Substitutions in a nanobody against a rhodanese domain-containing protein from Odontellaceae

Target sequence, possibly a single domain of the protein: MDLSSKEEVRKAASDPRVVFIDVRSHEEVSLKSLKRPYIHAPCVVTECNRLEEEGEKLVPEKDVPIVLFCRSGRRASKAKEVLQGMGYTNIFNAGGITDLDHLFED

Starting nanobody sequence: EVQLVESGGGLVQAGGSLRLSCVASGITIRNGQLAWYRQPPGNERDWVATIAGDRTAYADSVKGRFTVSRDNAKNTLYLQMNSLEPEDTATYYCWDYQTPIWGQGTLVTVSS

Predicted starting complex, target first:
């Protein structure tokens, strides 16, 4: 599991072009979701169908910061692999949504 | 349903100004993350500007000439374009990061 540091994630999140992607299930998102704009693209540890099929539609620019998160970071690690294979170059694994929430308390 | 509708394009001489509008419906742009892109004739769609909360970012080619802003009461995103150059000729699109969706575009032609 390739978690990015909190400082790397904070720096990425400060970019106006940042793309947050929640890779948790629909049920998880319905119970708690990020308070900032995000894309919902569910993954399991073996596949990320929406990212594979729609990634360039969802994130038109290959070099913008992308912050991936799930419950613990495992699904986000898979999502990072998928996006890297599609040519995205600026990808961060923030781990869980709870860890990410603290970055927006300014 | 969510829609973004651009307007304000037209023909303008080099050195001139235009203000583009993007009216959003089905979503609120307050505290949103939205962008302008443009597609020059025969070329790929290029990023122009992004607004997210109070923060803005611009492509190098438009810095100092273009300003992105929004009016939350009208649910409308703007692009003020000054000192226009023929290279700014393109169809301009509004884009919402979260949906995500594109508008249908508005054509800007800058003549020399």
């Amino acid at each position: 599991m390739d978690l990015s540091s909190k400082e790397e994630v904070r720096k990425a999140a400060s970019d106006p072009r940042v793309v947050f992607i929640d890779v948790r299930s629909h049920e998880e998102v319905s119970l708690k979701s990020l308070k900032r704009p995000y894309i919902h693209a569910p993954c399991v540890v073996t596949e990320c169908n929406r990212l594979e099929e729609e990634g360039e539609k969802l994130v038109p620019e290959k070099d913008v910061p992308i912050v991936l998160f799930c419950r613990s970071g495992r699904r986000a690690s898979k999502a990072k692999e998928v996006l890297q294979g599609m040519g995205y170059t600026n990808i961060f694994n923030a781990g869980g949504i709870t860890d990410l929430d603290h970055l927006f308390e300014d | 349903e969510v829609q973004l509708v651009e307007s304000g394009g037209g023909l303008v001489q080099a050195g001139g100004s235009l203000r583009l509008s993007c009216v959003a419906s089905g979503i609120t742009i307050r505290n949103g993350q939205l962008a302008w892109y443009r597609q020059p004739p025969g070329n790929e769609r290029d990023w122009v500007a992004t607004i997210a909360g109070d923060r803005t970012a611009y492509a190098d080619s438009v810095k100092g000439r273009f300003t992105v802003s929004r009016d939350n009461a009208k649910n409308t995103l703007y692009l003020q374009m000054n000192s226009l150059e023929p290279e700014d000729t393109a169809t301009y699109y509004c884009w919402d990061y979260q949906t995500p969706i594109w508008g249908q575009g508005t054509l800007v032609t800058v003549s020399s």

The site on the target takes in loop residues Pro16, Arg17, Val18, Arg36, Pro37, Tyr38, Pro60 and Glu61, strand residues Val19 and Ile39, and helix residues Ser14, Lys57 and Leu58. All three of the nanobody's CDR loops reach it, along with framework residues Tyr37, Trp47 and Trp102. Numbering runs sequentially along each chain and follows no antibody scheme.

Nothing here is measured: structures and binding effects alike are computed predictions. Each trial is made on the working design, the best so far, and compared with it.

Trial 1 pairs G32F in CDR1 with T56S in CDR2, and predicted binding is much weaker. The binder's Gly32 only grazes target Pro37, and its Thr56 only grazes target Pro16. The variant has no reliable placement on the target. A phenyl ring may be hard to fit where there was no side chain, but its effect cannot be separated from that of Thr56 losing a methyl group.

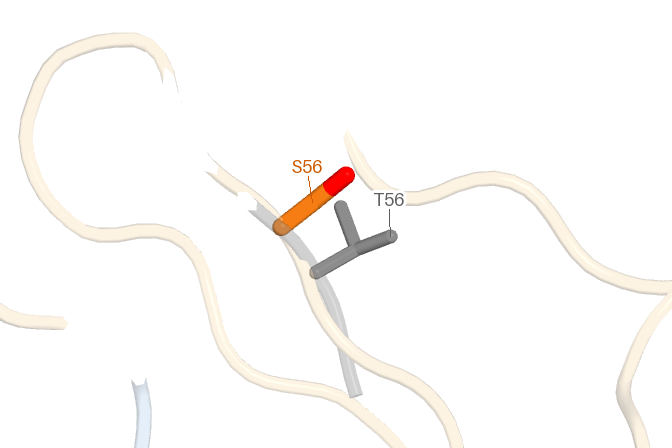
T56S in close-up, with the old side chain gray and the new one orange; target residues, blue in these views, are too distant to be drawn here. In every panel, a dashed line is a polar contact in that particular model; the description keeps to bonds found in a majority of the models.

Trial 2, N31D with G32E, scores far below the working design. Both CDR1 positions start out in marginal contact with target Pro37, and after the change the model cannot settle on a complex. Proline offers nothing to compensate two neighboring negative charges, and position 32 also gains bulk. Either could contribute.

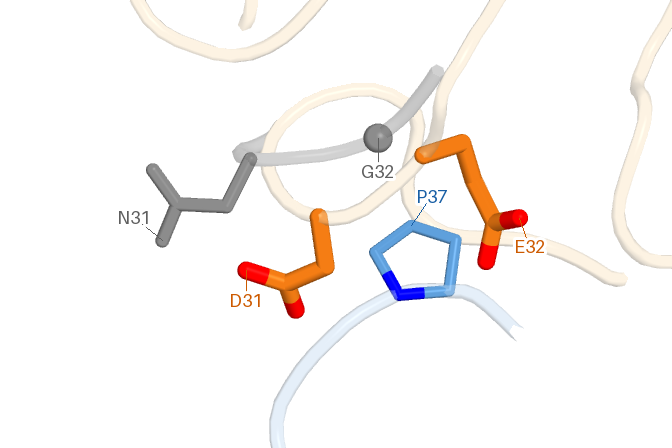
N31D and G32E near target Pro37, with the variant laid onto the earlier design's pose.

In trial 3, W95E makes the nanobody far less likely to bind, by the model. Trp95 in CDR3 rests against target Pro60, a favorable pairing of a flat aromatic face with a proline ring. Glutamate replaces that face with a smaller, charged group that is costly to bury, which probably explains why no dependable pose remains.

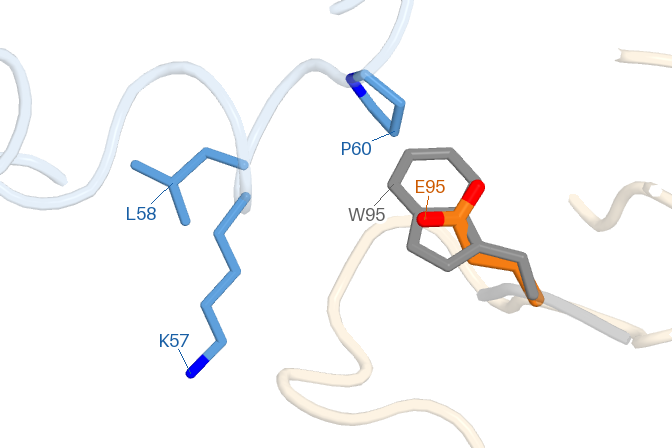
W95E overlaid on the earlier design's pose, with target Lys57, Leu58 and Pro60.

Trial 4 makes Y97E, also in CDR3, and the predicted effect is strongly negative. The binder's Tyr97 lies against target Arg17 and Val19, while the glutamate variant has no well-defined position. An acid might seem a natural partner for arginine, but the ring appears to matter more, since it can cover both the long arginine side chain and the nonpolar valine.

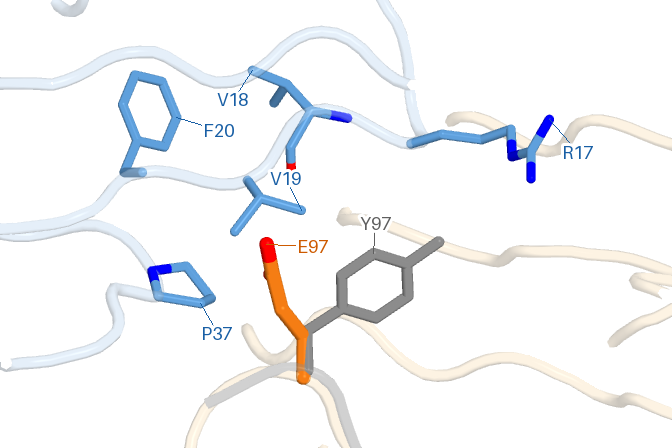
Y97E overlaid on the earlier design's pose, with target Arg17, Val18, Val19, Phe20 and Pro37.

Trial 5 combines R55L in CDR2 with P100Y in CDR3, and predicted binding is greatly reduced. The binder's Arg55 hydrogen-bonds to the backbone of target Ser14 and leans on Ser14 and Pro16, though it also sits near the like charge of target Arg36. Its Pro100 meets target Leu58. Leucine removes the charge but cannot make the side-chain hydrogen bond, and tyrosine is much larger than proline. The complex becomes uncertain, and either substitution could be responsible.

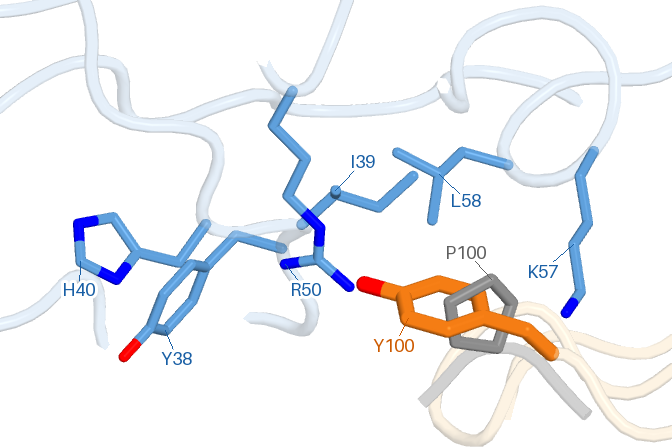
P100Y among target Tyr38, Ile39, His40, Arg50, Lys57 and Leu58.

With Q98M, trial 6 scores far below the working design. Gln98 in CDR3 sits against target Pro37, and methionine, similar in length and more hydrophobic, might be expected to do the same. Yet no trustworthy pose emerges. The polar amide may matter, although the packing contact alone does not explain so large a loss.

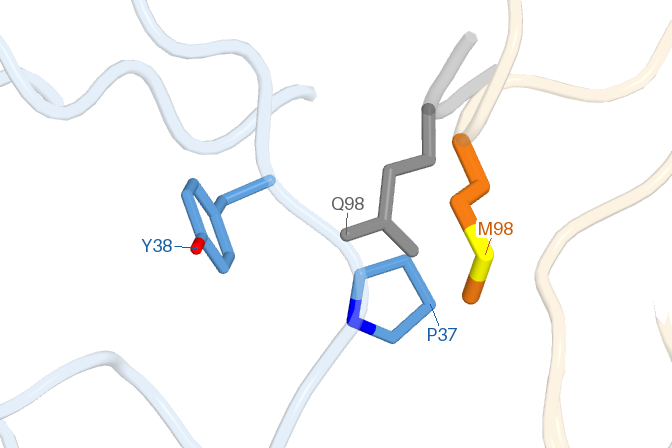
Q98M beside target Pro37 and Tyr38, with the variant laid onto the earlier design's pose.

Trial 7 makes G32N alone, and predicted binding is much weaker. The binder's Gly32 has only its faint contact with target Pro37 to lose, yet the asparagine variant cannot be placed with confidence. A change at this position is therefore enough by itself to upset the model. Space may be tight, or the loop may need a shape that asparagine disfavors.

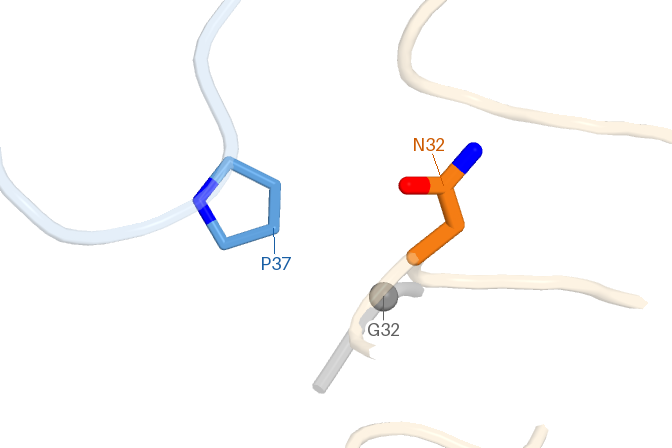
G32N next to target Pro37.

In trial 8, I29V makes the nanobody more likely to bind, by the model. Neither isoleucine nor valine at this CDR1 position keeps a steady contact with the target, so the contacts do not explain the gain. Removing one carbon might alter how the loop sits against the rest of the nanobody. I29V enters the working design.

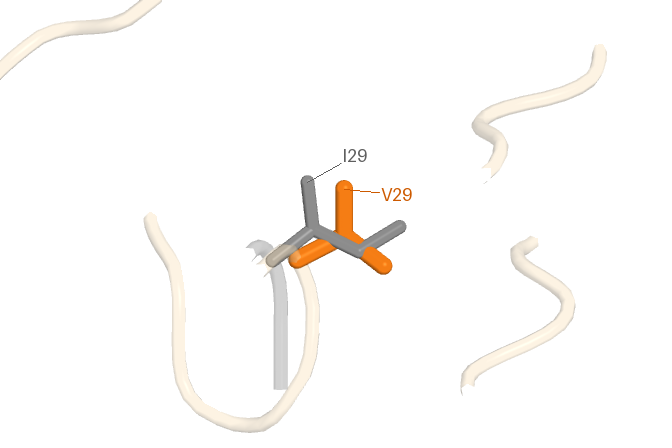
I29V, with no target residue close enough to be drawn.

Trial 9 changes CDR3 with Y97V and T99F, and predicted binding is reduced. The binder's Val97 keeps the contact with target Val19 but loses Arg17. Thr99 had brushed target Arg50, whereas Phe99 finds no steady partner, and the intervening Gln98 loses its contact with target Pro37. The shorter side chain at 97 plausibly covers too little of the site, but the two substitutions are not tested apart.

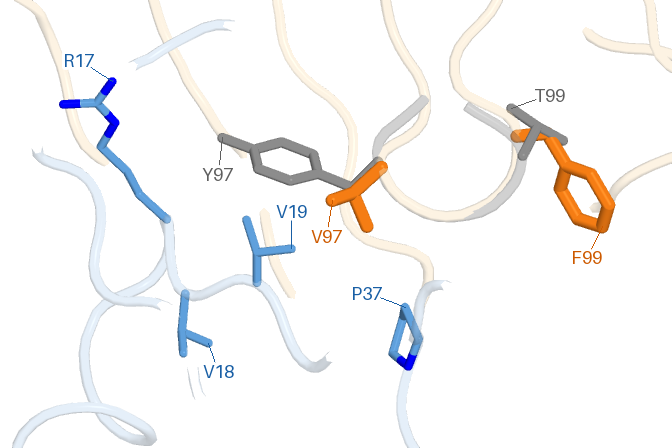
Y97V and T99F, with target Arg17, Val18, Val19 and Pro37.

For trial 10, Q33I, the predicted effect is strongly negative. Gln33 in CDR1 hydrogen-bonds to the backbone of target Pro16 and Val18 and also rests on Pro37. Isoleucine offers nonpolar surface but no side-chain donor or acceptor, and the model finds no convincing complex. The likely cost is leaving those backbone groups without their partner.

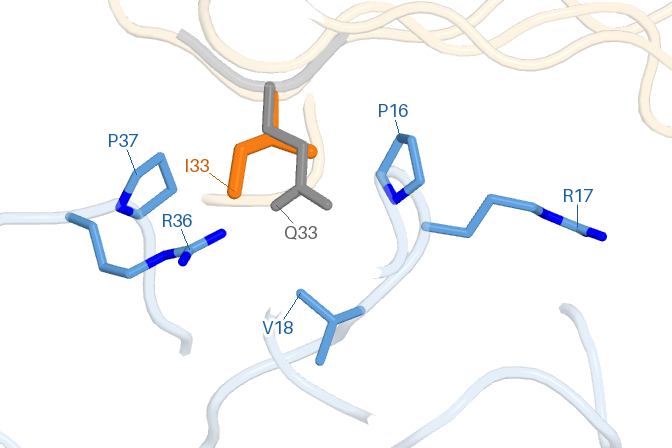
Q33I overlaid on the earlier design's pose, with target Pro16, Arg17, Val18, Arg36 and Pro37.

Trial 11, P100L, scores far below the working design. The binder's Pro100 contacts target Leu58, and although two leucines often pack well, the variant has no dependable pose. Together with the tyrosine in trial 5, this suggests that there is little room for a larger side chain here.

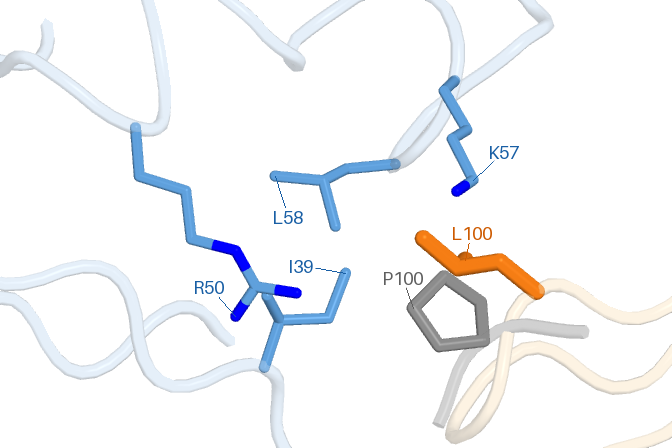
P100L among target Ile39, Arg50, Lys57 and Leu58.

Trial 12 makes Q33A, and predicted binding is much weaker. Alanine lacks both the amide that bonds to the backbone of target Pro16 and Val18 and the length that brings Gln33 against Pro37. The placement is again unreliable. Since a small side chain fares as poorly as a branched one, loss of the amide is a better explanation than crowding.

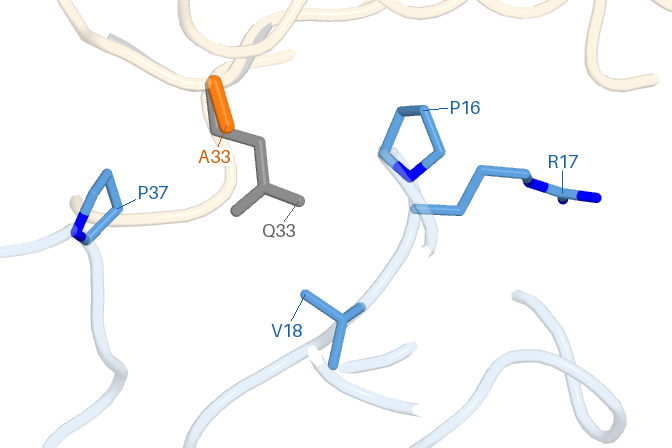
Q33A overlaid on the earlier design's pose, with target Pro16, Arg17, Val18 and Pro37.

With R55K in trial 13, predicted binding is improved. The binder's Lys55 keeps the hydrogen bond to the backbone of target Ser14 and the contact with Pro16, giving up only the packing against Ser14. Lysine preserves the positive charge and a donor on a slimmer tip, which may fit this edge of the site more easily, though no new contact accounts for the gain. R55K joins I29V in the working design.

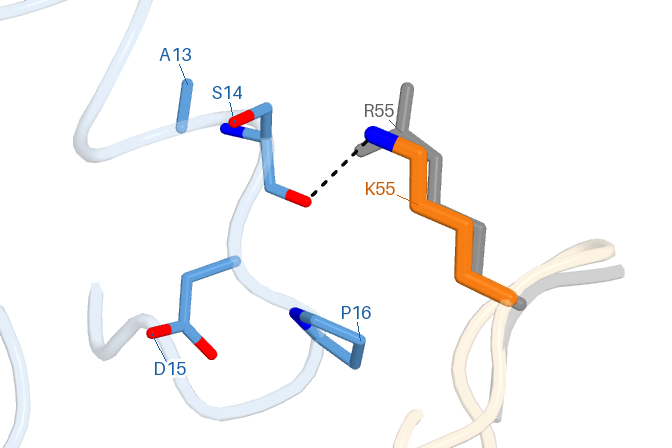
R55K beside target Ala13, Ser14, Asp15 and Pro16.

Trial 14 makes T99S, and predicted binding is essentially unchanged. Threonine and serine at this CDR3 position both make only glancing contact with target Arg50, so the methyl group that distinguishes them seems to contribute little. The working design keeps Thr99.

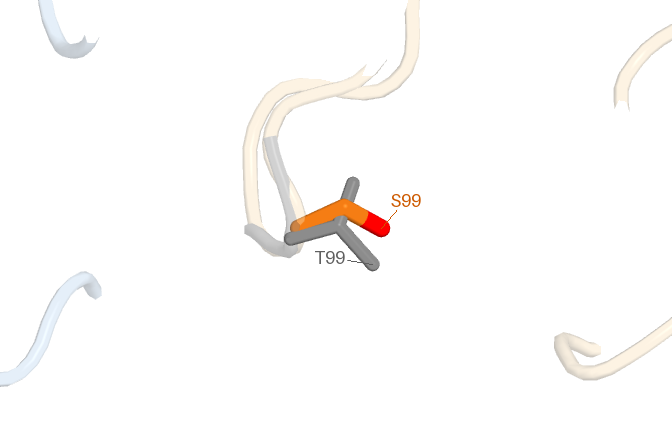
T99S, with no target residue near enough to be shown.

In trial 15, G32Y with Q33M leaves the nanobody far less likely to bind, by the model. In the working design, Gln33 now hydrogen-bonds to target Arg36 as well as to the backbone of Pro16 and Val18, and it still rests on Pro37, which Gly32 just reaches. The variant yields no settled complex. Methionine has roughly glutamine's length without its amide, and tyrosine adds bulk at 32. Both resemble earlier losses, so neither can be singled out.

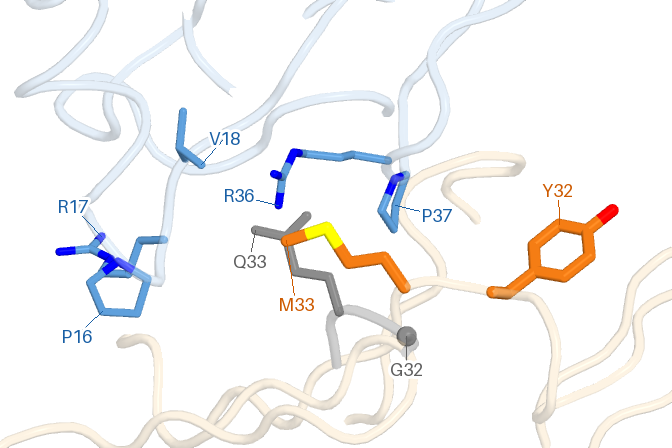
G32Y and Q33M, with target Pro16, Arg17, Val18, Arg36 and Pro37.

Trial 16, Y97K, scores far below the working design. Lysine replaces the binder's ring against target Arg17 and Val19, and the pose becomes uncertain. Repulsion from Arg17 is possible, but glutamate also fared badly here, so the simpler inference is that this spot favors a broad, uncharged side chain.

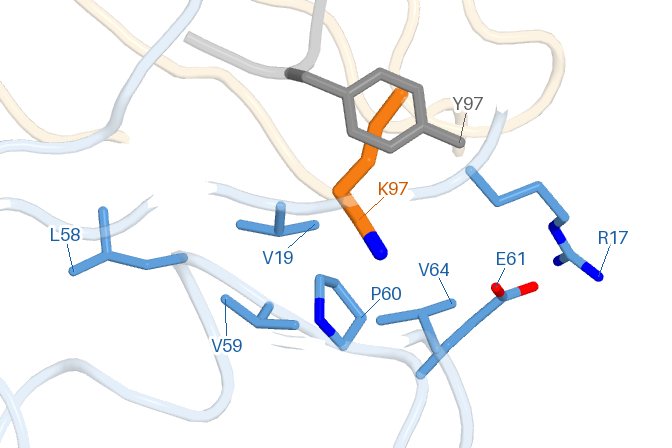
Y97K with target Arg17, Val19, Leu58, Val59, Pro60, Glu61 and Val64.

Trial 17 makes T50I in CDR2, and predicted binding is greatly reduced. In the working design Thr50 contacts target Pro16. Ile50 reaches both Pro16 and Arg17, but the binder's Tyr97 loses its own contact with Arg17. The larger side chain may disturb how the arginine lies against the tyrosine, or the threonine hydroxyl may be missed. An added contact at one position can come at another's expense.

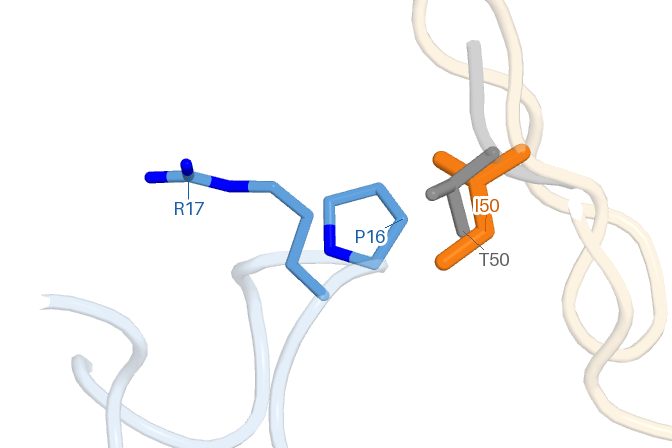
T50I against target Pro16 and Arg17.

Trial 18 pairs G32A with P100A, and predicted binding is stronger. The binder's Ala32 grazes target Pro37 as glycine did, and Ala100 retains the contact with target Leu58. Both positions evidently accept a methyl group, consistent with limited space and arguing against a strict need for glycine or proline. These unchanged contacts do not explain the gain, and neither substitution can be credited alone. Both are kept.

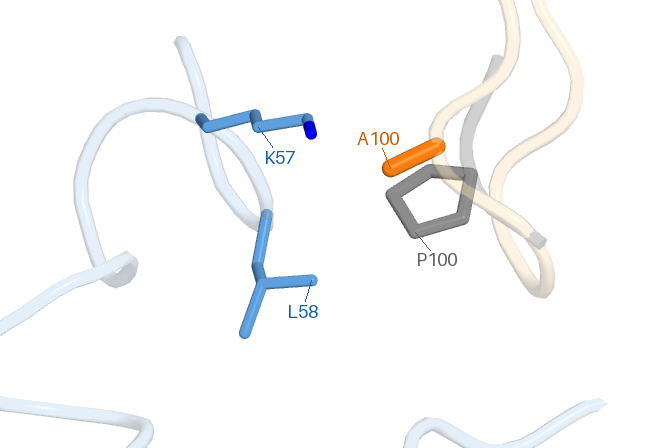
P100A beside target Lys57 and Leu58.

The best design overall carries I29V, G32A, R55K and P100A. It scores far above the starting nanobody, and its interface is modelled with confidence.

Final sequence: EVQLVESGGGLVQAGGSLRLSCVASGITVRNAQLAWYRQPPGNERDWVATIAGDKTAYADSVKGRFTVSRDNAKNTLYLQMNSLEPEDTATYYCWDYQTAIWGQGTLVTVSS

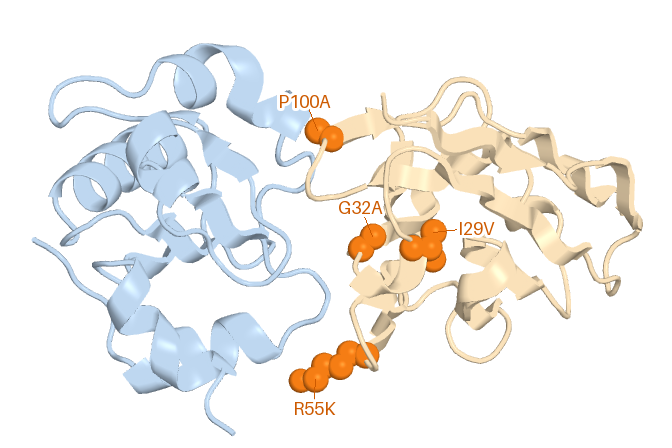
The whole final complex, with the target pale blue, the binder pale orange and the side chains that differ from the start as orange spheres.

Against this target, the predictions favor a binder that combines hydrogen bonds to the backbone with packing on the prolines and their neighbors. Binder position 33 favors glutamine, which bonds to the backbone of target Pro16 and Val18 and to Arg36. Position 55 favors a long donor for the backbone of target Ser14, with lysine ahead of arginine. Position 98 favors glutamine, which in the final model rests on target Pro37 and Tyr38 and bonds to the Tyr38 backbone. Aromatic side chains suit positions 95 and 97, with tryptophan on target Pro60 and tyrosine across target Arg17 and Val19.

Around these, the predictions favor modest side chains: valine at 29, alanine at 32 and 100, and threonine at 50, against target Pro16 and Arg17. Threonine and serine serve about equally at 99. The binder's Tyr37 bonds to target Glu61, Trp47 meets Arg17, and Ala52 and Ala57 meet Pro16, but these positions remain untested.

The changes to avoid, by these predictions, are nonpolar replacements for the glutamines at 33 and 98, charged residues in place of the rings at 95 and 97, and added bulk at 32, 50 or 100.